# Mutating a minibinder against a cupin barrel protein

The target is a bacterial Cupin 2 conserved barrel domain-containing protein.

Target sequence: MNRVNRRSALAFVLTSAAASPAFLLPTAAAAERYRVDEGTQLAPGVRRVELSKRPSEIPAYATVSMVDLVFQPKSKFANPAMASDMVCHCLEGELAIDKGPGMQFVAKPGDVWTCKKGMPETTENRGSTVAIMRIALLLA

Starting binder: VRKPTASEIIEMKQKAMGLDLEEFFEYLELSLEKIYSGKFTHVSEEELKQMEEMYEEVKKQLQ

Predicted complex (target, then binder):
């Protein structure tokens, strides 16, 4: 059973398609963004998938790298110190974010926050569906 | 059951995190500082010992 999130994925039924069914888009029924074996495991149930890496035009950073962290239901990643500055975005599902006392929140799809190199963060998917954090890593 | 060596764990963690050896060393330094200062407590004694062993091994490799 593929669980993308609670929203239906983009599903357009091209009912006026002429002779070719090749334009039938797969519905998001069960389409998962990543296979279970994609990426590298950071922690039980948590995988890192590399998306793209480019030189940066921003003087403070040499490189921007885009990754997804994929959280299975009930998985957790406890990071004592982030390896770089980051812009973090909740792409799918919900993520409980704990950056220390008084700095705890639940990120929902569309939420964005930043992470500073050297600061701790624990991220947990407390839900029943896969959650995804998309990260722009800002590398010196 | 064979236990991985510190060097094997280092390679696995570097790959998982997408870090070269110098970046991984800095990550270990920053992580240990947060743990020793009490600013990060979600770590077991075994995990801390493993991190310390990796730190010393990477330090040797960078000399």
């Amino acid at each position: 059973m593929n669980r993308v999130n609670r929203r239906s994925a983009l599903a357009f039924v091209l009912t006026s398609a002429a002779a070719s069914p090749a334009f039938l888009l797969p519905t998001a029924a069960a389409a998962e963004r990543y296979r279970v074996d994609e990426g590298t495991q950071l922690a039980p149930g948590v995988r890192r998938v590399e998306l793209s890496k480019r030189p940066s035009e921003i003087p403070a950073y040499a490189t921007v790298s885009m990754v997804d962290l994929v959280f299975q239901p009930k998985s957790k990643f406890a990071n004592p110190a982030m390896a770089s500055d980051m812009v973090c975005h909740c792409l799918e599902g919900e993520l409980a974010i704990d950056k220390g006392p008084g700095m705890q929140f639940v990120a929902k799809p569309g939420d964005v926050w930043t992470c500073k190199k050297g600061m701790p963060e624990t991220t947990e998917n407390r839900g029943s569906t896969v959650a995804i954090m998309r990260i722009a890593l800002l590398l010196a | 059951v064979r236990k991985p060596t510190a060097s094997e764990i280092i390679e696995m963690k570097q790959k998982a995190m997408g870090l070269d050896l110098e970046e991984f060393f800095e990550y270990l330094e920053l992580s240990l500082e947060k743990i020793y200062s009490g600013k990060f407590t979600h770590v077991s004694e075994e995990e801390l010992k493993q991190m310390e062993e990796m730190y010393e091994e990477v330090k040797k490799q960078l000399q």

All structures here are computed, and every binding outcome comes from a predicted interface score rather than a measurement.

## 1. Ile35Asn

Ile35Asn, in the binder's second helix, makes predicted binding far weaker than for the starting design, our first template. Ile35 rests against target Pro80, while the variant has no reliable modelled placement. A polar amide is probably a poor partner for proline's nonpolar ring.

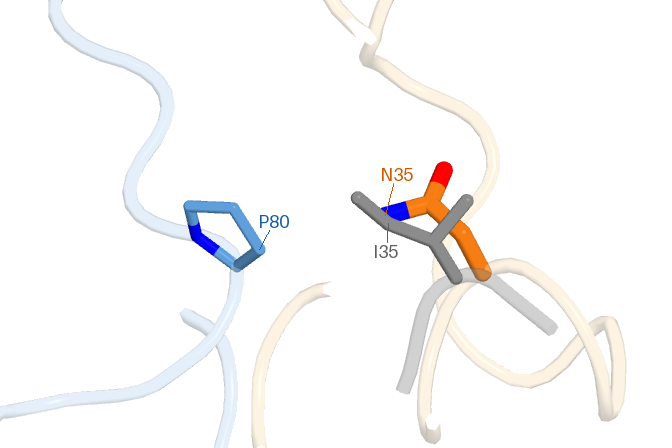
Ile35Asn beside target Pro80, with the old side chain in gray, the new one in orange and the target in blue. These views use one predicted model apiece and draw its polar contacts as dashes; the description keeps to bonds found in a majority of the models.

## 2. Ser31Phe

The Ser31Phe variant ranks far worse than the template. Ser31, one helical turn from Ile35, also lies against target Pro80, and with phenylalanine the binder's position becomes uncertain. There may be too little room for an aromatic ring.

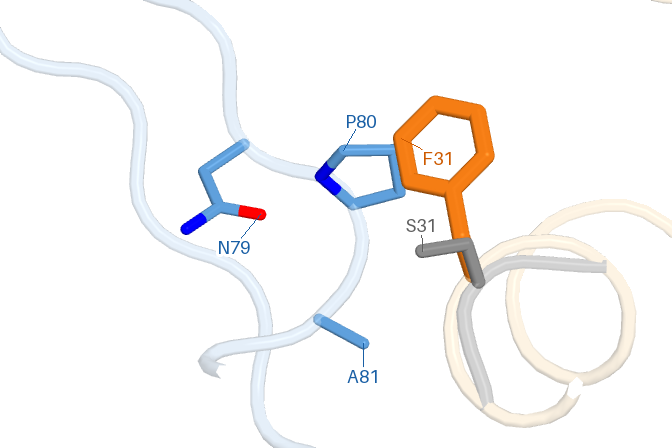
Ser31Phe overlaid on the template's pose, with target Asn79, Pro80 and Ala81.

## 3. Phe40Tyr

Phe40Tyr, in a binder loop, is expected to hurt binding. Phe40 nestles against target Ala78, Asn79, Pro80 and Pro120, but the tyrosine variant cannot be placed with confidence. Its extra hydroxyl may be costly to bury in this largely nonpolar patch.

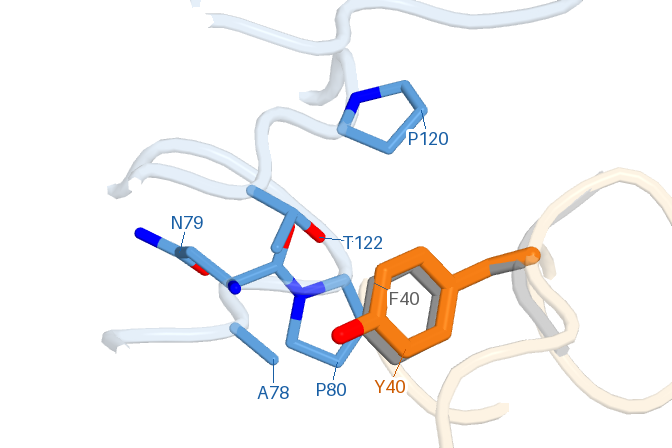
Phe40Tyr among target Ala78, Asn79, Pro80, Pro120 and Thr122.

## 4. Met17Arg

With Met17Arg in the first helix, predicted binding is greatly reduced. Methionine only grazes target Leu42 and Arg48, yet replacing it leaves no convincing complex. A positive charge so near the target's Arg48 could be repelled.

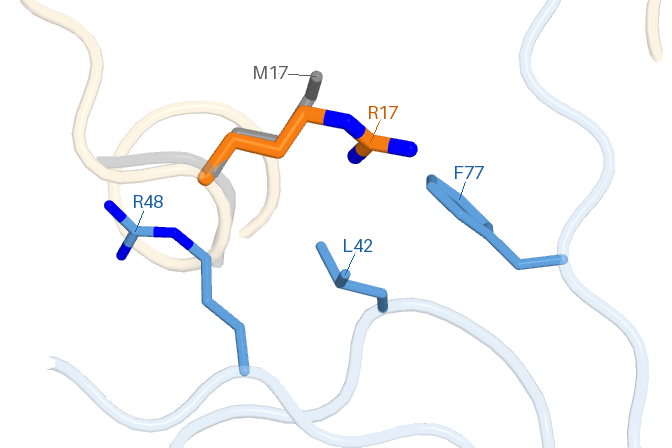
Met17Arg superimposed on the template's pose, near target Leu42, Arg48 and Phe77.

## 5. Lys15Leu

Lys15Leu leaves predicted binding essentially unchanged, so the template keeps its lysine. This first-helix residue leans on target Thr40, whereas leucine hardly reaches it. The contact appears to contribute little.

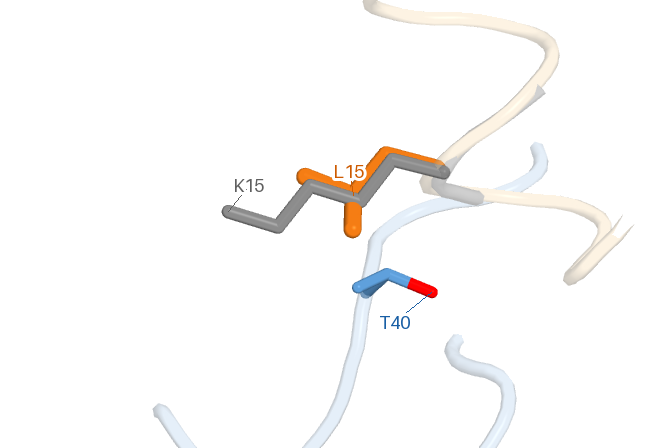
Lys15Leu next to target Thr40.

## 6. Met51Gln

In the third helix, Met51Gln ranks about level with the template and is not kept. Both side chains merely brush target Pro80. Binder Tyr27 gains a hydrogen bond to target Asn79, with no evident net benefit.

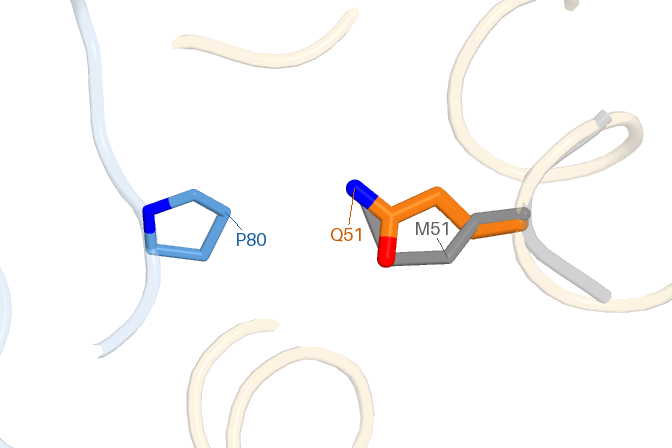
Met51Gln and target Pro80.

## 7. Leu19Ile

Leu19Ile is far inferior by the score. Leu19 reaches from a binder loop to target Ala83, while the isoleucine variant finds no dependable binding mode. The two are alike in size and greasiness, which points to shape: isoleucine branches closer to the backbone.

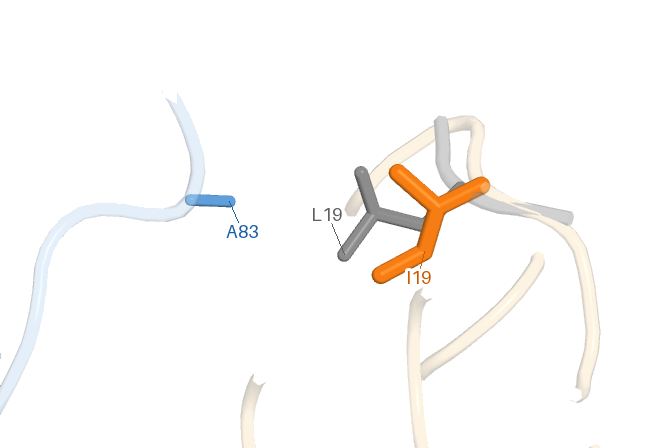
Leu19Ile beside target Ala83.

## 8. Lys34Ala

Predicted binding is far stronger with Lys34Ala, and this variant becomes the template. From the second helix, Lys34 contacts target Pro80, Met119 and Pro120 and hydrogen-bonds to the backbone of Gly118. Alanine retains only a faint touch on Pro80.

Meanwhile, binder Tyr27 gains a hydrogen bond to target Asn79 and settles against Ala83. Removing a long, charged side chain may let the helix seat better or spare the cost of stripping water from its charge. The hydrogen bond alone is an unlikely explanation, since it also appears with Met51Gln.

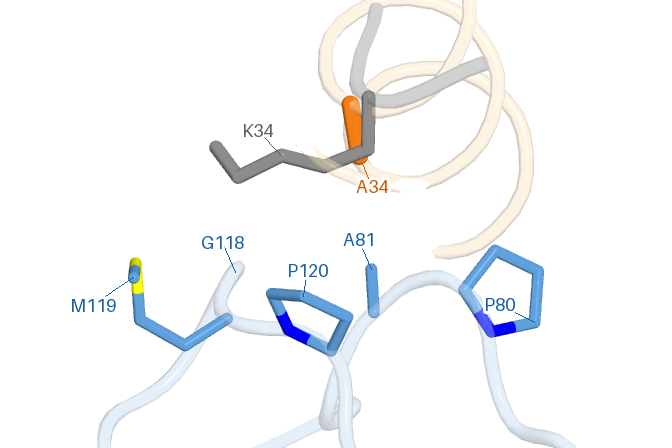
Lys34Ala with target Pro80, Ala81, Gly118, Met119 and Pro120.

## 9. Tyr27Phe

Against the new template, Tyr27Phe ranks far worse. Without its hydroxyl, this second-helix residue loses the hydrogen bond to target Asn79, leaves Ala83 and only skims Asn79, Pro80 and Ala81. Binder Lys15 also slips off target Thr40. The hydroxyl seems to anchor the ring.

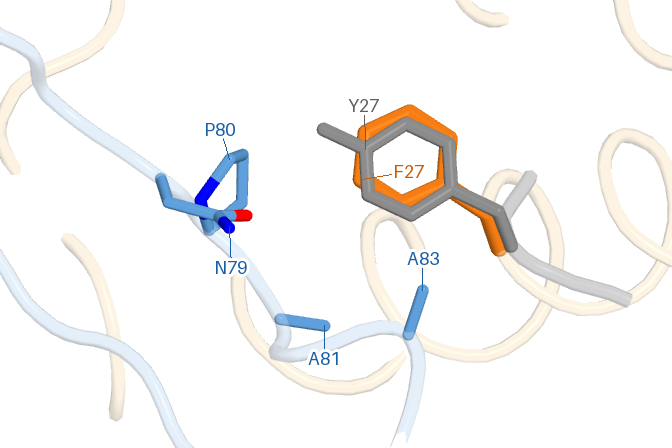
Tyr27Phe near target Asn79, Pro80, Ala81 and Ala83.

## 10. Leu19Phe

Leu19Phe weakens predicted binding. Phenylalanine still meets target Ala83, but binder Lys15, Tyr27 and Leu30 lose their respective contacts with target Thr40, Ala83 and Gly118. The larger ring may keep its own contact by nudging the rest of the binder away.

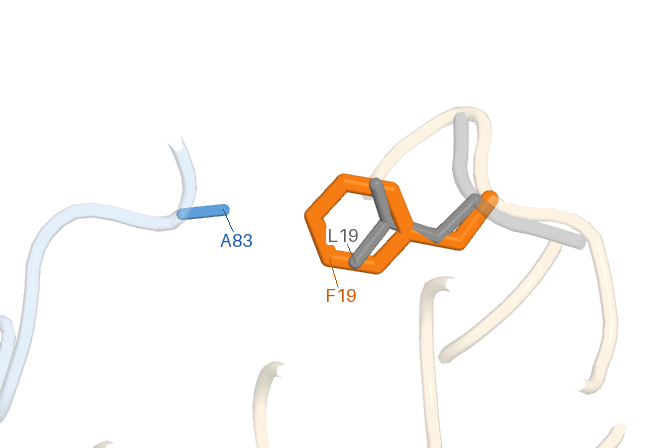
Leu19Phe alongside target Ala83.

## 11. Lys15Gln

The score makes little distinction between Lys15Gln and the template, which stays as it is. Like leucine earlier, glutamine has only marginal contact with target Thr40, again suggesting that the lysine's charge and reach are dispensable.

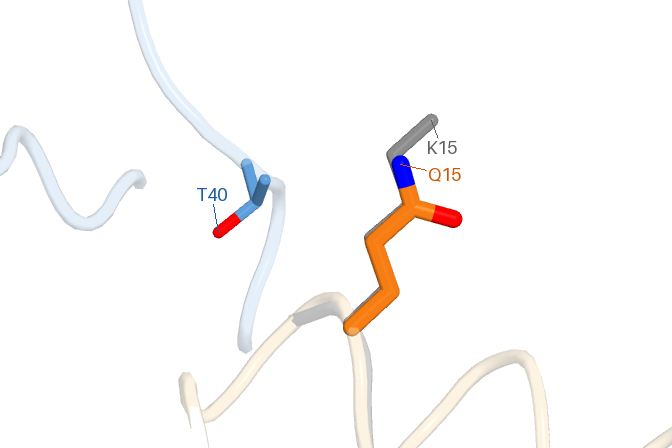
Lys15Gln next to target Thr40.

## 12. Gly18Lys

Gly18Lys, in the loop after the first helix, is expected to hurt binding badly. Lysine presses against target Arg48 and Glu50, which glycine scarcely touches, while binder Lys15 loses target Thr40. Despite the added contact, this loop may need glycine's small size or unusual backbone freedom.

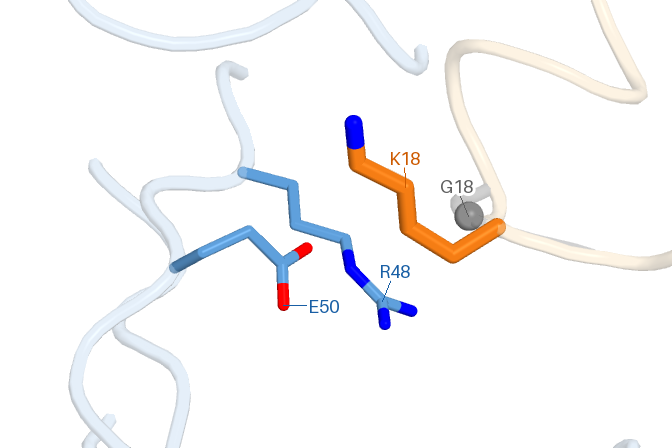
Gly18Lys with target Arg48 and Glu50.

## 13. Leu19Val

Predicted binding drops sharply with Leu19Val. Valine gives up leucine's hold on target Ala83, and binder Lys15 and Tyr27 lose the Thr40 contact and Asn79 hydrogen bond on the target. Valine is shorter and branches early like isoleucine, so both reach and shape probably matter.

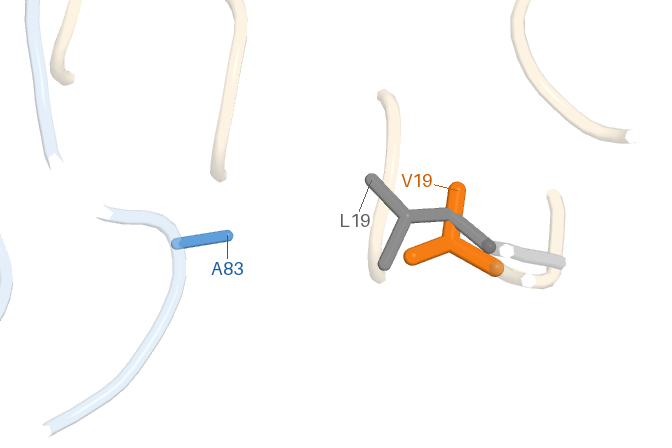
Leu19Val near target Ala83.

## 14. Gly18Glu

By the score, Gly18Glu is far inferior to the template. Glutamate could in principle pair with target Arg48, though Glu50 is also close, but no trustworthy complex emerges. With both charges faring badly, losing glycine itself is the likelier problem.

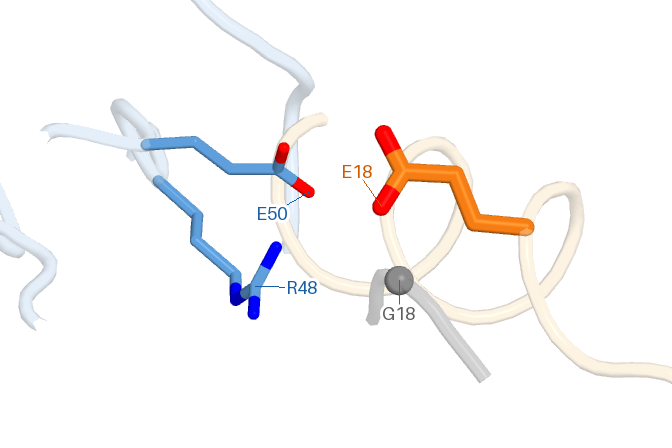
Gly18Glu overlaid on the template's pose, beside target Arg48 and Glu50.

## 15. Met17Trp

Met17Trp gives much weaker predicted binding. Where methionine makes glancing contact, tryptophan lies against target Leu42, Phe77 and Asn79 and forms a backbone hydrogen bond to Arg48. Binder Lys15 loses target Thr40, but these contacts do not explain so large a drop. The site may suit neither this bulky ring nor the long arginine tried earlier.

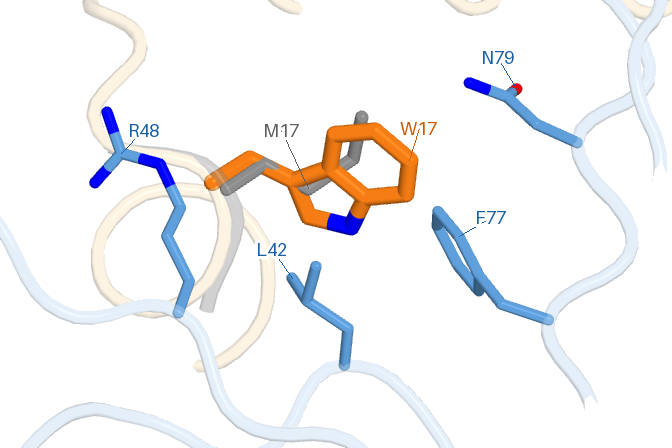
Met17Trp among target Leu42, Arg48, Phe77 and Asn79.

## 16. His42Glu

His42Glu improves predicted binding and joins Lys34Ala in the template. Histidine in this binder loop has no consistent partner, whereas glutamate forms a salt bridge with target Lys76 and a hydrogen bond to Thr122. A carboxylate complements both strand residues, which plausibly explains the gain.

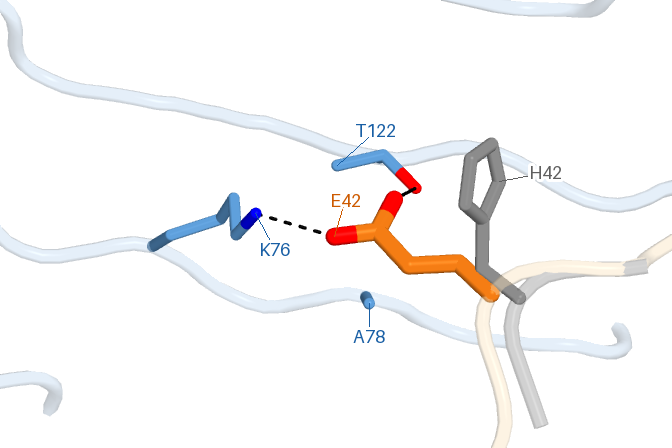
His42Glu with target Lys76, Ala78 and Thr122.

## 17. Ser31Glu

Ser31Glu ranks far worse than the updated template. Serine fits against target Pro80, but glutamate leaves the binder's placement in doubt. Phenylalanine does the same despite very different chemistry, suggesting a size limit.

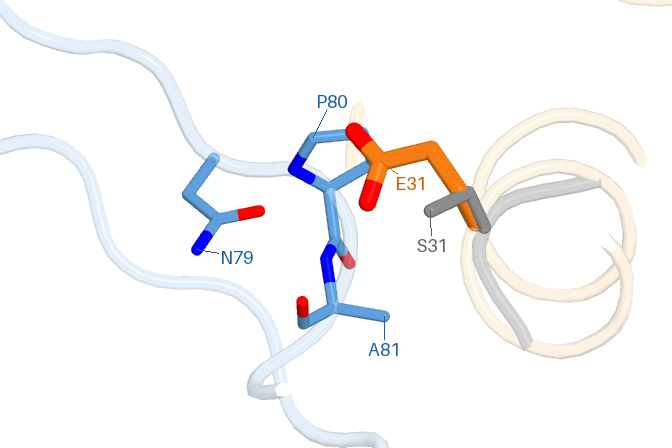
Ser31Glu superimposed on the template's pose, with target Asn79, Pro80 and Ala81.

## What the target wants

The best design carries Lys34Ala and His42Glu. It ranks far better than the start, and its interface is predicted with confidence.

Final binder: VRKPTASEIIEMKQKAMGLDLEEFFEYLELSLEAIYSGKFTEVSEEELKQMEEMYEEVKKQLQ

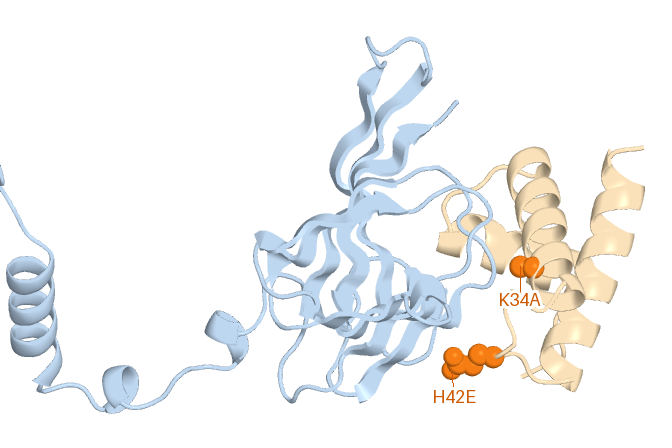
The final complex, with the target in pale blue, the binder in pale orange and the Lys34Ala and His42Glu side chains as orange spheres.

The predictions favor a close fit around the target's Pro80 loop. On the binder, that means a small serine at 31, nonpolar Ile35 and Phe40, and alanine rather than lysine at 34. Leucine at 19 suits target Ala83 better than isoleucine, valine or phenylalanine, and the neighbouring Gly18 and Met17 outrank every replacement tried.

Polar groups are favored where they have a specific partner: binder Tyr27 with target Asn79, and binder Glu42 with target Lys76 and Thr122. The final model also has backbone hydrogen bonds from binder Ala16 and Met17 to target Thr40 and Arg48, respectively. Binder Glu26 forms a salt bridge with target Lys117, and binder Leu30 rests on target Lys117 and Gly118, though neither position is tested by mutation. Binder positions 15 and 51 tolerate the changes tried.

The predictions argue against large side chains at 18 and 31, arginine or tryptophan at 17, added polarity at 35 and 40, and removing the hydroxyl at 27. On this surface, they appear to reward fit more than extra contact.